Interviewer: The target is a DUF4304 domain-containing protein from Flavobacteriaceae, and the site spans several helices with neighbouring strands and loops.

The target sequence is: MPCYKEFPEQVKNLSSEFMDDNKLSLSEIKNDYYVRFSSNDWNVVFLCEYGAIEVNLINIKDGYQYELSSIFEDLKPESNMIQEFAKNAWSSEDSIEFWIEVLTEFYPFFIKQYKNLKEQISKHRTRSYLLIEFALKNGSKSLKSEFTWSNDNWIEKASKEYIKKKN

The starting minibinder, 79 residues long, is: DLEKLAQKLLDLFKDLAEEGNSEAKKFLRKVIQYKNYKKNEAKENGEEFDEEAVEKIIKKMVKKKLESLEKKVEKLKKQ

Predicted starting complex, target first:
């Protein structure tokens, strides 16, 4: 996967204050695309793929992986922070700094509340994936109509819950 | 053909993102970031932005995203 040579060094340099404040230590670098920091309970992974920078949070004990952008938007649906970021032509360093800003605001809350939020996050992610599959099969315009809910059709159930939430 | 399928999927992700779907928003952000990365790379090298080459890579990203989604949905259906 193409990325850029400076990515691991940029992540290390720009994230050092955040990592120190949260007791995260560099634990792995893979080539130009993967930088992992670890605490006792969490891995924080910076990924670079096709020049796009992503952050994953992995709970070490249960092994569950959370994409920072997804869980931030799921738990802060009123925020347009990530949407506004996506509209700008940012340098790679600006992109890393953006994710560090998101982490600084969100990570302490997330790890503190994880046990309370875990099931809510899982349910919302499941619904999000199921609605994408439904739209792939039936077209995205079908998402705007109500349809008869059935206990035997969990795809329709997820789509109906999605429509209800938007109202 | 693959080109038409990739464009159809990209359009679908745009519709889903407008509806608030976080996975679609994330994917489209990745596409935008890639375009910006390649524009900046061309500028730094004193070269013109190669839109055609970039669009080929975006179509590969769409195909990979579809494969990843199919795996995740299959896993969720087994729960």
């Amino acid at each position: 996967m193409p990325c850029y040579k400076e990515f691991p060094e940029q992540v290390k340099n720009l994230s050092s204050e955040f990592m120190d404040d949260n007791k995260l230590s560099l634990s792995e670098i893979k080539n130009d695309y993967y930088v992992r920091f670890s605490s006792n309970d969490w891995n924080v992974v910076f990924l670079c793929e096709y020049g796009a920078i992503e952050v994953n949070l992995i709970n070490i004990k249960d092994g569950y992986q959370y994409e920072l952008s997804s869980i931030f938007e799921d738990l802060k649906p009123e925020s347009n922070m990530i949407q506004e970021f996506a509209k700008n032509a940012w340098s790679s360093e600006d992109s890393i700094e953006f994710w560090i800003e998101v982490l600084t605001e969100f990570y302490p809350f997330f790890i503190k509340q994880y046990k309370n939020l875990k099931e809510q996050i899982s349910k919302h992610r499941t619904r999000s994936y199921l609605l994408i599959e439904f739209a792939l099969k039936n077209g995205s315009k079908s998402l705007k109509s109500e349809f008869t809910w059935s206990n035997d059709n969990w795809i329709e159930k997820a789509s109906k819950e999605y429509i209800k939430k938007k109202n | 053909d693959l080109e038409k399928l990739a464009q159809k999927l990209l359009d679908l992700f745009k519709d889903l993102a407008e509806e608030g779907n976080s996975e679609a928003k994330k994917f489209l952000r990745k596409v935008i970031q890639y375009k910006n990365y390649k524009k900046n790379e061309a500028k730094e090298n004193g070269e013109e932005f190669d839109e055609e080459a970039v669009e080929k890579i975006i179509k590969k990203m769409v195909k990979k995203k579809l494969e990843s989604l199919e795996k995740k949905v299959e896993k969720l259906k087994k729960q």

What do the answers rest on?

Designer: Structures and outcomes are all computed rather than measured, so each verdict on binding is a prediction from a modelled interface.

Interviewer: The starting design is the current lead. Do the replacements L16Q, E23A and K25V favour binding or disfavour it?

Designer: They are predicted to disfavour it. In the lead, binder L16 lies against target I132 and A135, binder E23 hydrogen-bonds to target Y129, and binder K25 grazes target E73. Glutamine may suit that hydrophobic patch poorly, but the variant has no reliable placement, so the cause is uncertain.

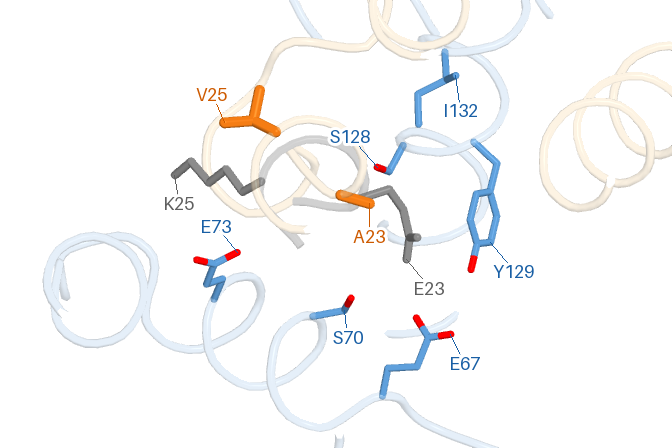
E23A and K25V overlaid on the earlier pose, old side chains gray and new ones orange, with target E67, E73, Y129 and I132 in blue. The close-ups each come from a single predicted structure, whose polar contacts are dashed; the text goes by what most predictions agree on, which may be fewer bonds.

Interviewer: Does binding get worse or better with I57Y and L66I?

Designer: Most likely neither, by prediction. Both sit in the binder's third helix and keep their partners, target Y50 and L136 respectively. Binder K72 loses its salt bridge to target E67 without evident net cost. The lead stays.

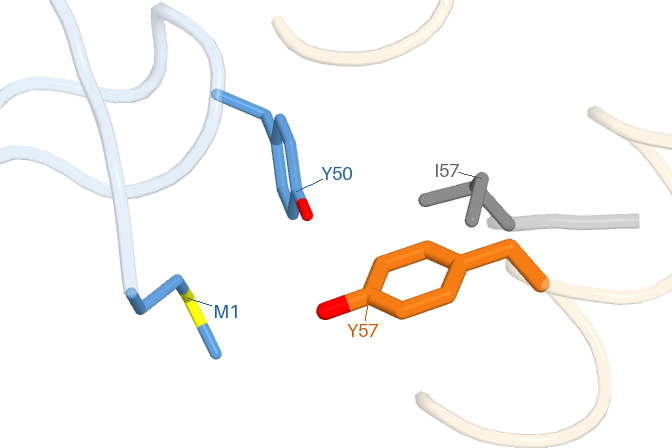
I57Y with target M1 and Y50.

Interviewer: Does the design with L16V, Q33R and Y37N show enhanced affinity over the current lead?

Designer: No, predicted affinity is diminished, and no dependable pose emerges. Valine shortens the side chain facing target I132 and A135, arginine adds charge by target A52 and F85, and asparagine removes the ring against target G51. Any of these could contribute.

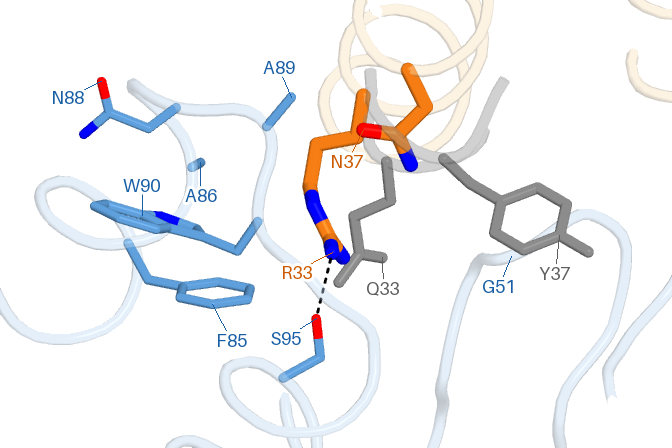
Q33R and Y37N with target G51, F85 and W90.

Interviewer: Does E23P favour binding or disfavour it?

Designer: It strongly favours it in the model, and this design becomes the current lead. The glutamate, near the start of the binder's second helix, hydrogen-bonds to target Y129 but sits close to the negatively charged target E67. Proline rests against target S128 and Y129. Relief of repulsion is a plausible reason, and proline often suits a helix's first turn. The gain comes even though binder K26 and K72 lose their salt bridges to target E67.

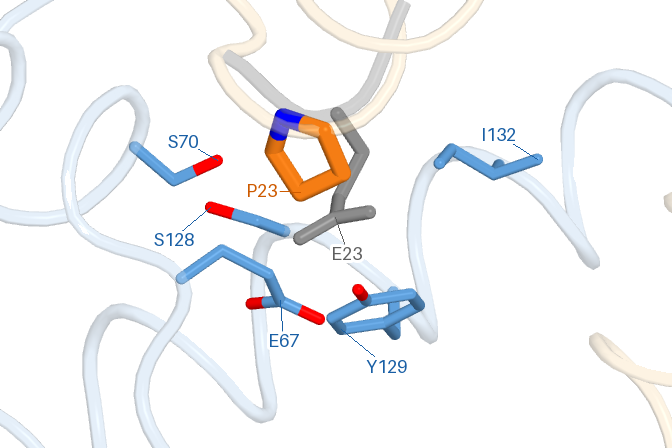
E23P with target E67, S128 and Y129.

Interviewer: Is binding worse or better with Y37L?

Designer: Probably neither, the prediction says, so tyrosine stays. Its ring, on the second helix, contacts target Y4 and G51, whereas leucine only brushes target Y50 and G51. New hydrogen bonds between binder S22 and target S70 may compensate.

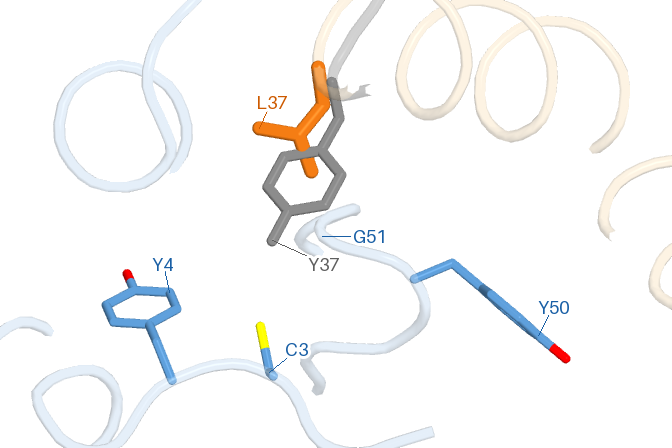
Y37L with target Y4, Y50 and G51.

Interviewer: Do K26R and V73I enhance affinity over the current lead?

Designer: Yes, computed affinity is enhanced, and both carry forward. Arginine keeps lysine's salt bridge to target E54 and its contact with target E67. Isoleucine, like valine, meets target Y129 and E133. The larger side chains may fit the same partners more fully, but neither can be credited separately.

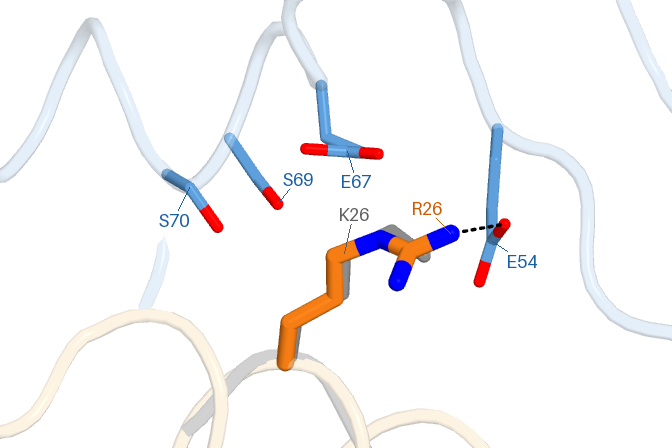
K26R with target E54, E67 and S70.

Interviewer: Do Q33S and K72S favour binding or disfavour it?

Designer: They heavily disfavour predicted binding. Binder position 33 trades faint contact with target A52 and F85 for hydrogen bonds to target W90. Position 72 still touches target Y129 and sheds a positive charge near target R125. Those changes look harmless, so the cost may lie elsewhere: binder R26 loses its bridge to target E54, and binder S22 lets go of target S70 and D74.

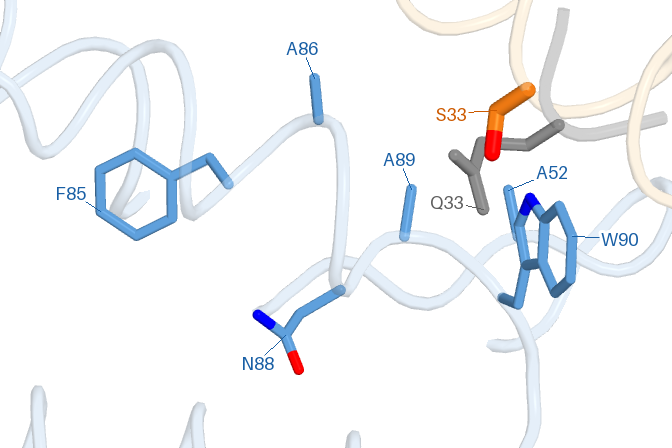
Q33S with target A52, F85 and W90.

Interviewer: With L66I alone, does binding get worse or better?

Designer: Neither is expected, and the lead is unchanged. Both side chains lean on target L136, a hydrophobic contact that seems indifferent to where they branch.

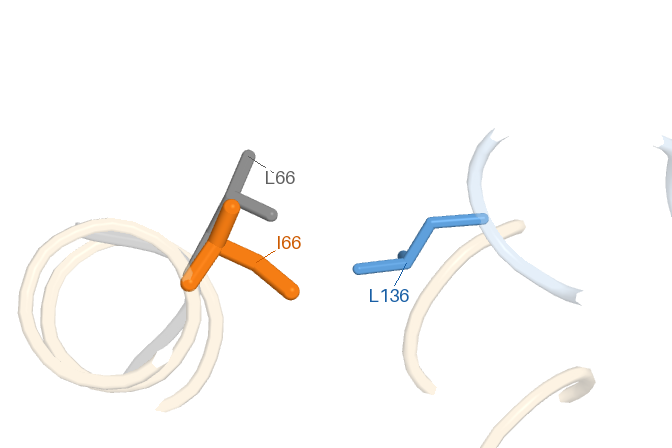
L66I with target L136.

Interviewer: Does combining E19K, N21L and L76R enhance affinity?

Designer: No, modelled affinity is greatly diminished, and the binder shifts. Its loop residue N21 hydrogen-bonds to the backbone of target S128, which a leucine side chain cannot do, though it contacts target L131 and I132. Binder K19 makes only glancing contact, while binder R76 adds hydrogen bonds to target S122 and T126. The lost loop bond may help set the pose, but this design doesn't isolate it.

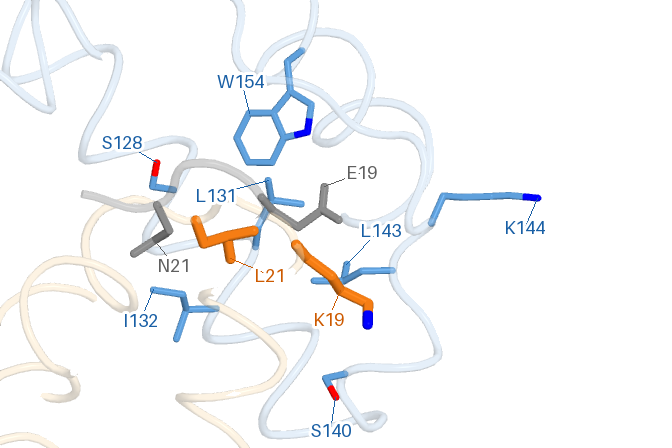
N21L and E19K with target S128, L131, I132 and L143.

Interviewer: Are D15P, I57L and K64Q favourable or unfavourable for binding?

Designer: Unfavourable, as computed. Binder position 15 loses its hydrogen bond to target S140, position 57 its contact with target Y50, and position 64 its salt bridge to target E49. Proline may also strain the first helix, since it cannot donate a backbone hydrogen bond.

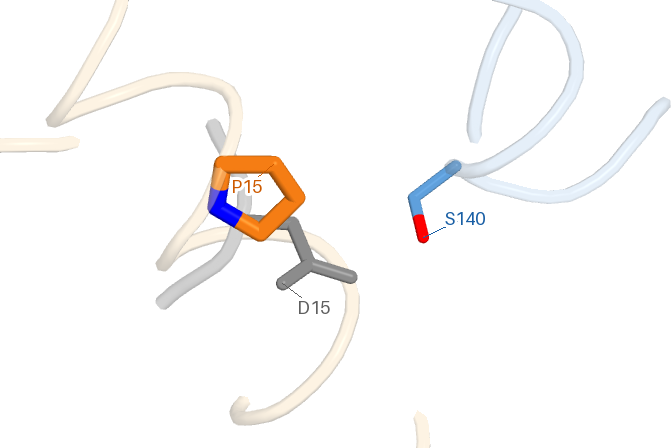
D15P with target S140.

Interviewer: Does R26P make binding worse or better?

Designer: Much worse, according to the prediction. Proline still touches target E67 but cannot form arginine's salt bridge to target E54. Lysine makes that bridge too, which suggests that positive charge matters here. Proline this far into the second helix may also distort it.

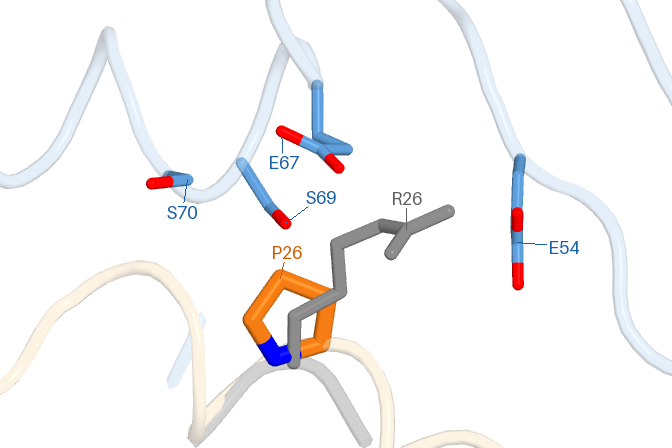
R26P with target E54 and E67.

Interviewer: Does the design with D1G, L12I and E19A show enhanced affinity?

Designer: Yes, predicted affinity rises, making it the current lead. In the first helix, isoleucine keeps leucine's contacts with target A135 and L136 and also reaches target S140. Alanine just brushes target W149, where glutamate has no lasting partner, and binder position 1 stays out of the interface. Closer hydrophobic fit is a possible reason, but the replacements cannot be separated.

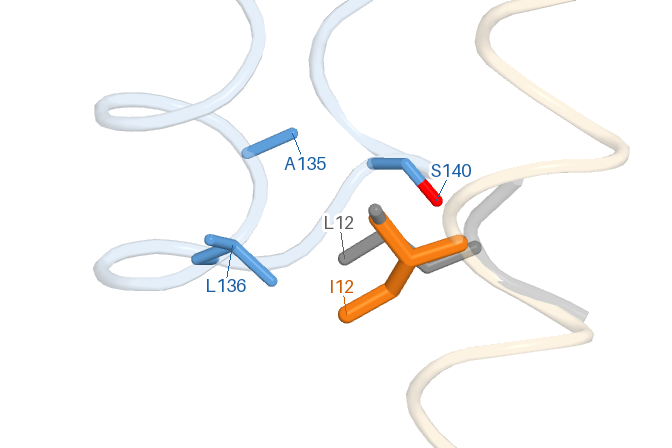
L12I with target A135, L136 and S140.

Interviewer: Do L16I and S22Q favour binding or disfavour it?

Designer: They disfavour it in the model. Binder L16 nestles among target L131, I132, A135 and L143, and isoleucine retains only I132, perhaps because it branches closer to the backbone. Glutamine moves position 22's hydrogen bond from target D74 to E73. Binder R26 and R29 also lose their bridges to target E54 and E73, although other bridges form, so either replacement could be responsible.

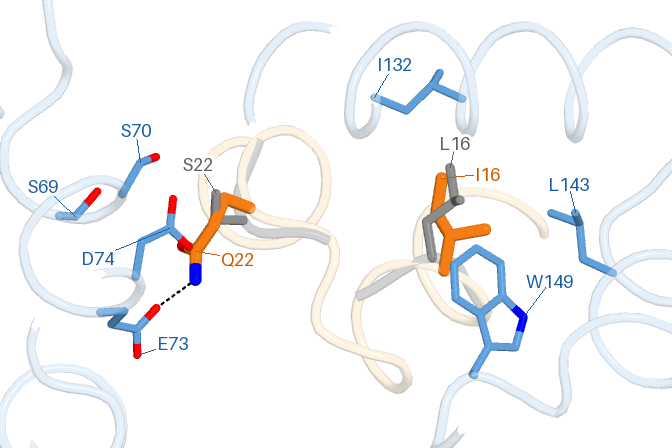
L16I and S22Q with target E73, D74, I132 and L143.

Interviewer: Is binding worse or better with S22P, K25R and L69N?

Designer: Worse, most likely, going by the model. Proline lacks the hydroxyl that binder S22 offers target D74, and asparagine gives up leucine's packing against target Y129. Arginine gains a salt bridge to target E73, apparently too little to offset the losses.

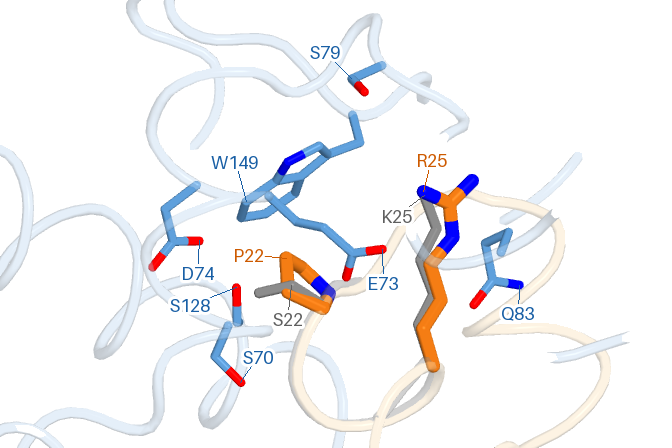
S22P and K25R with target S70, E73, D74 and Q83.

Interviewer: Does L69N by itself enhance affinity over the current lead?

Designer: No, predicted affinity is comparable, so leucine stays. Asparagine, on the third helix, still meets target I132 and swaps packing against target Y129 for a hydrogen bond to its backbone. The previous design's loss therefore probably involves S22P or K25R.

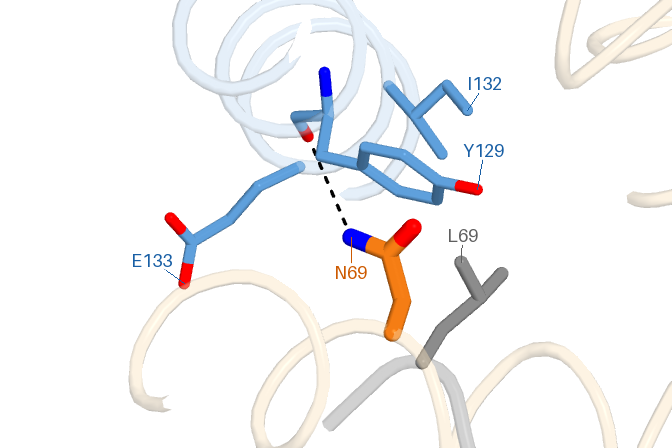
L69N with target Y129, I132 and E133.

Interviewer: Do N36K and I57T favour binding or disfavour it?

Designer: Neither, it seems from the model, and they are not kept. Lysine preserves the contact with target A89, reaches target N88 and hydrogen-bonds to the backbone of target A86. Threonine still touches target Y50. The added contacts bring no apparent net gain.

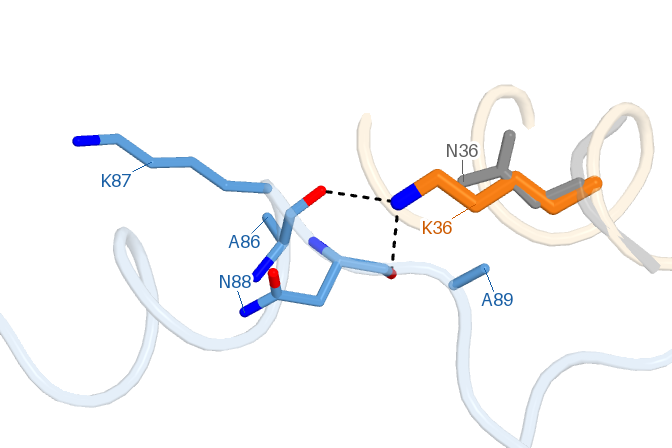
N36K with target A86, N88 and A89.

Interviewer: Does binding get worse or better with D15W, Y37L and M61V?

Designer: It is predicted to get far worse. Tryptophan spreads over target S140, L143 and K144 but forfeits aspartate's hydrogen bond to the serine and salt bridge to the lysine. Valine fails to reach target Y50 as methionine does, while leucine keeps target G51 but loses Y4. Y37L alone makes little difference in an earlier lead, so the other replacements are likelier causes.

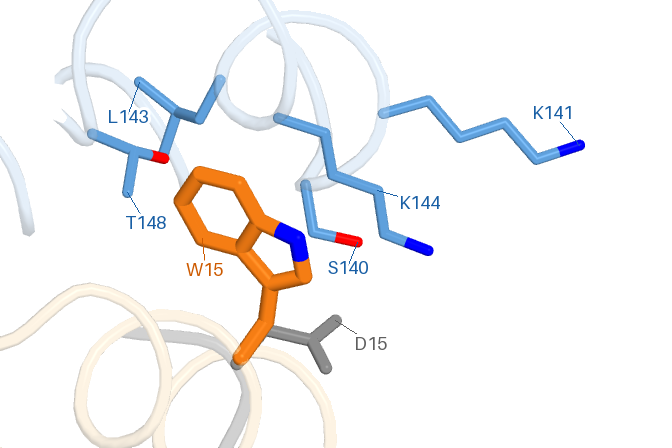
D15W with target S140, L143 and K144.

Interviewer: Do I12Q and L16E enhance affinity over the current lead?

Designer: No, computed affinity is sharply diminished, with no trustworthy pose. In the lead, these first-helix residues together cover target L131, I132, A135, L136 and L143. Burying an amide and a negative charge against that hydrophobic surface is probably costly.

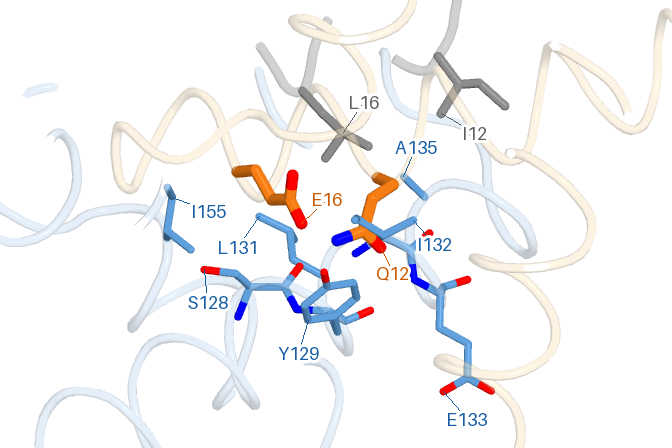
L16E and I12Q overlaid on the earlier pose, with target L131, I132 and A135.

Interviewer: Which design comes out best overall?

Designer: The one carrying D1G, L12I, E19A, E23P, K26R and V73I. It is predicted to bind far better than the start, with a confidently modelled interface.

Its sequence is: GLEKLAQKLLDIFKDLAEAGNSPAKRFLRKVIQYKNYKKNEAKENGEEFDEEAVEKIIKKMVKKKLESLEKKIEKLKKQ

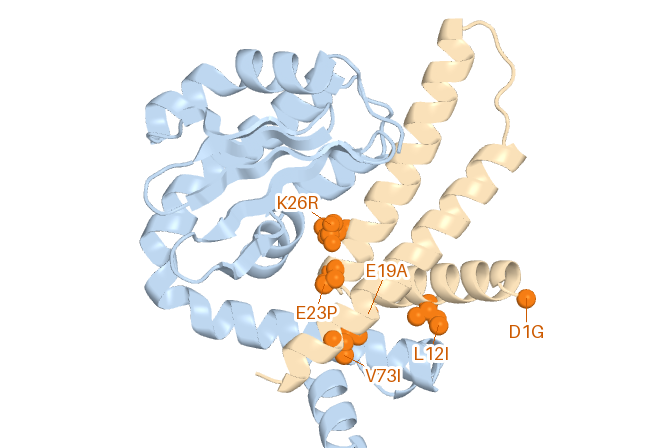
The final complex, target pale blue and binder pale orange, with side chains that differ from the start as orange spheres.

Interviewer: What does this target want from a binder?

Designer: The predictions favour hydrophobic side chains at binder positions 12 and 16, against the target patch around I132, A135 and L136. Leucine looks safest at 16: every design replacing it fares worse, though always with other changes.

At binder position 23, they favour proline over a glutamate close to target E67. At 26, they favour a long, positive side chain reaching target E54, and proline there is best avoided.

They also support keeping short polar residues: binder D15 for target S140 and K144, binder N21 for the backbone of target S128, and binder S22 for target D74. That evidence comes from combined replacements, so it is less certain.

Binder positions 37, 66 and 69 each tolerate the one alternative seen. Overall, the predictions warn against putting polar groups at 12 and 16, and against trading well-placed hydrogen bonds or salt bridges for extra contact.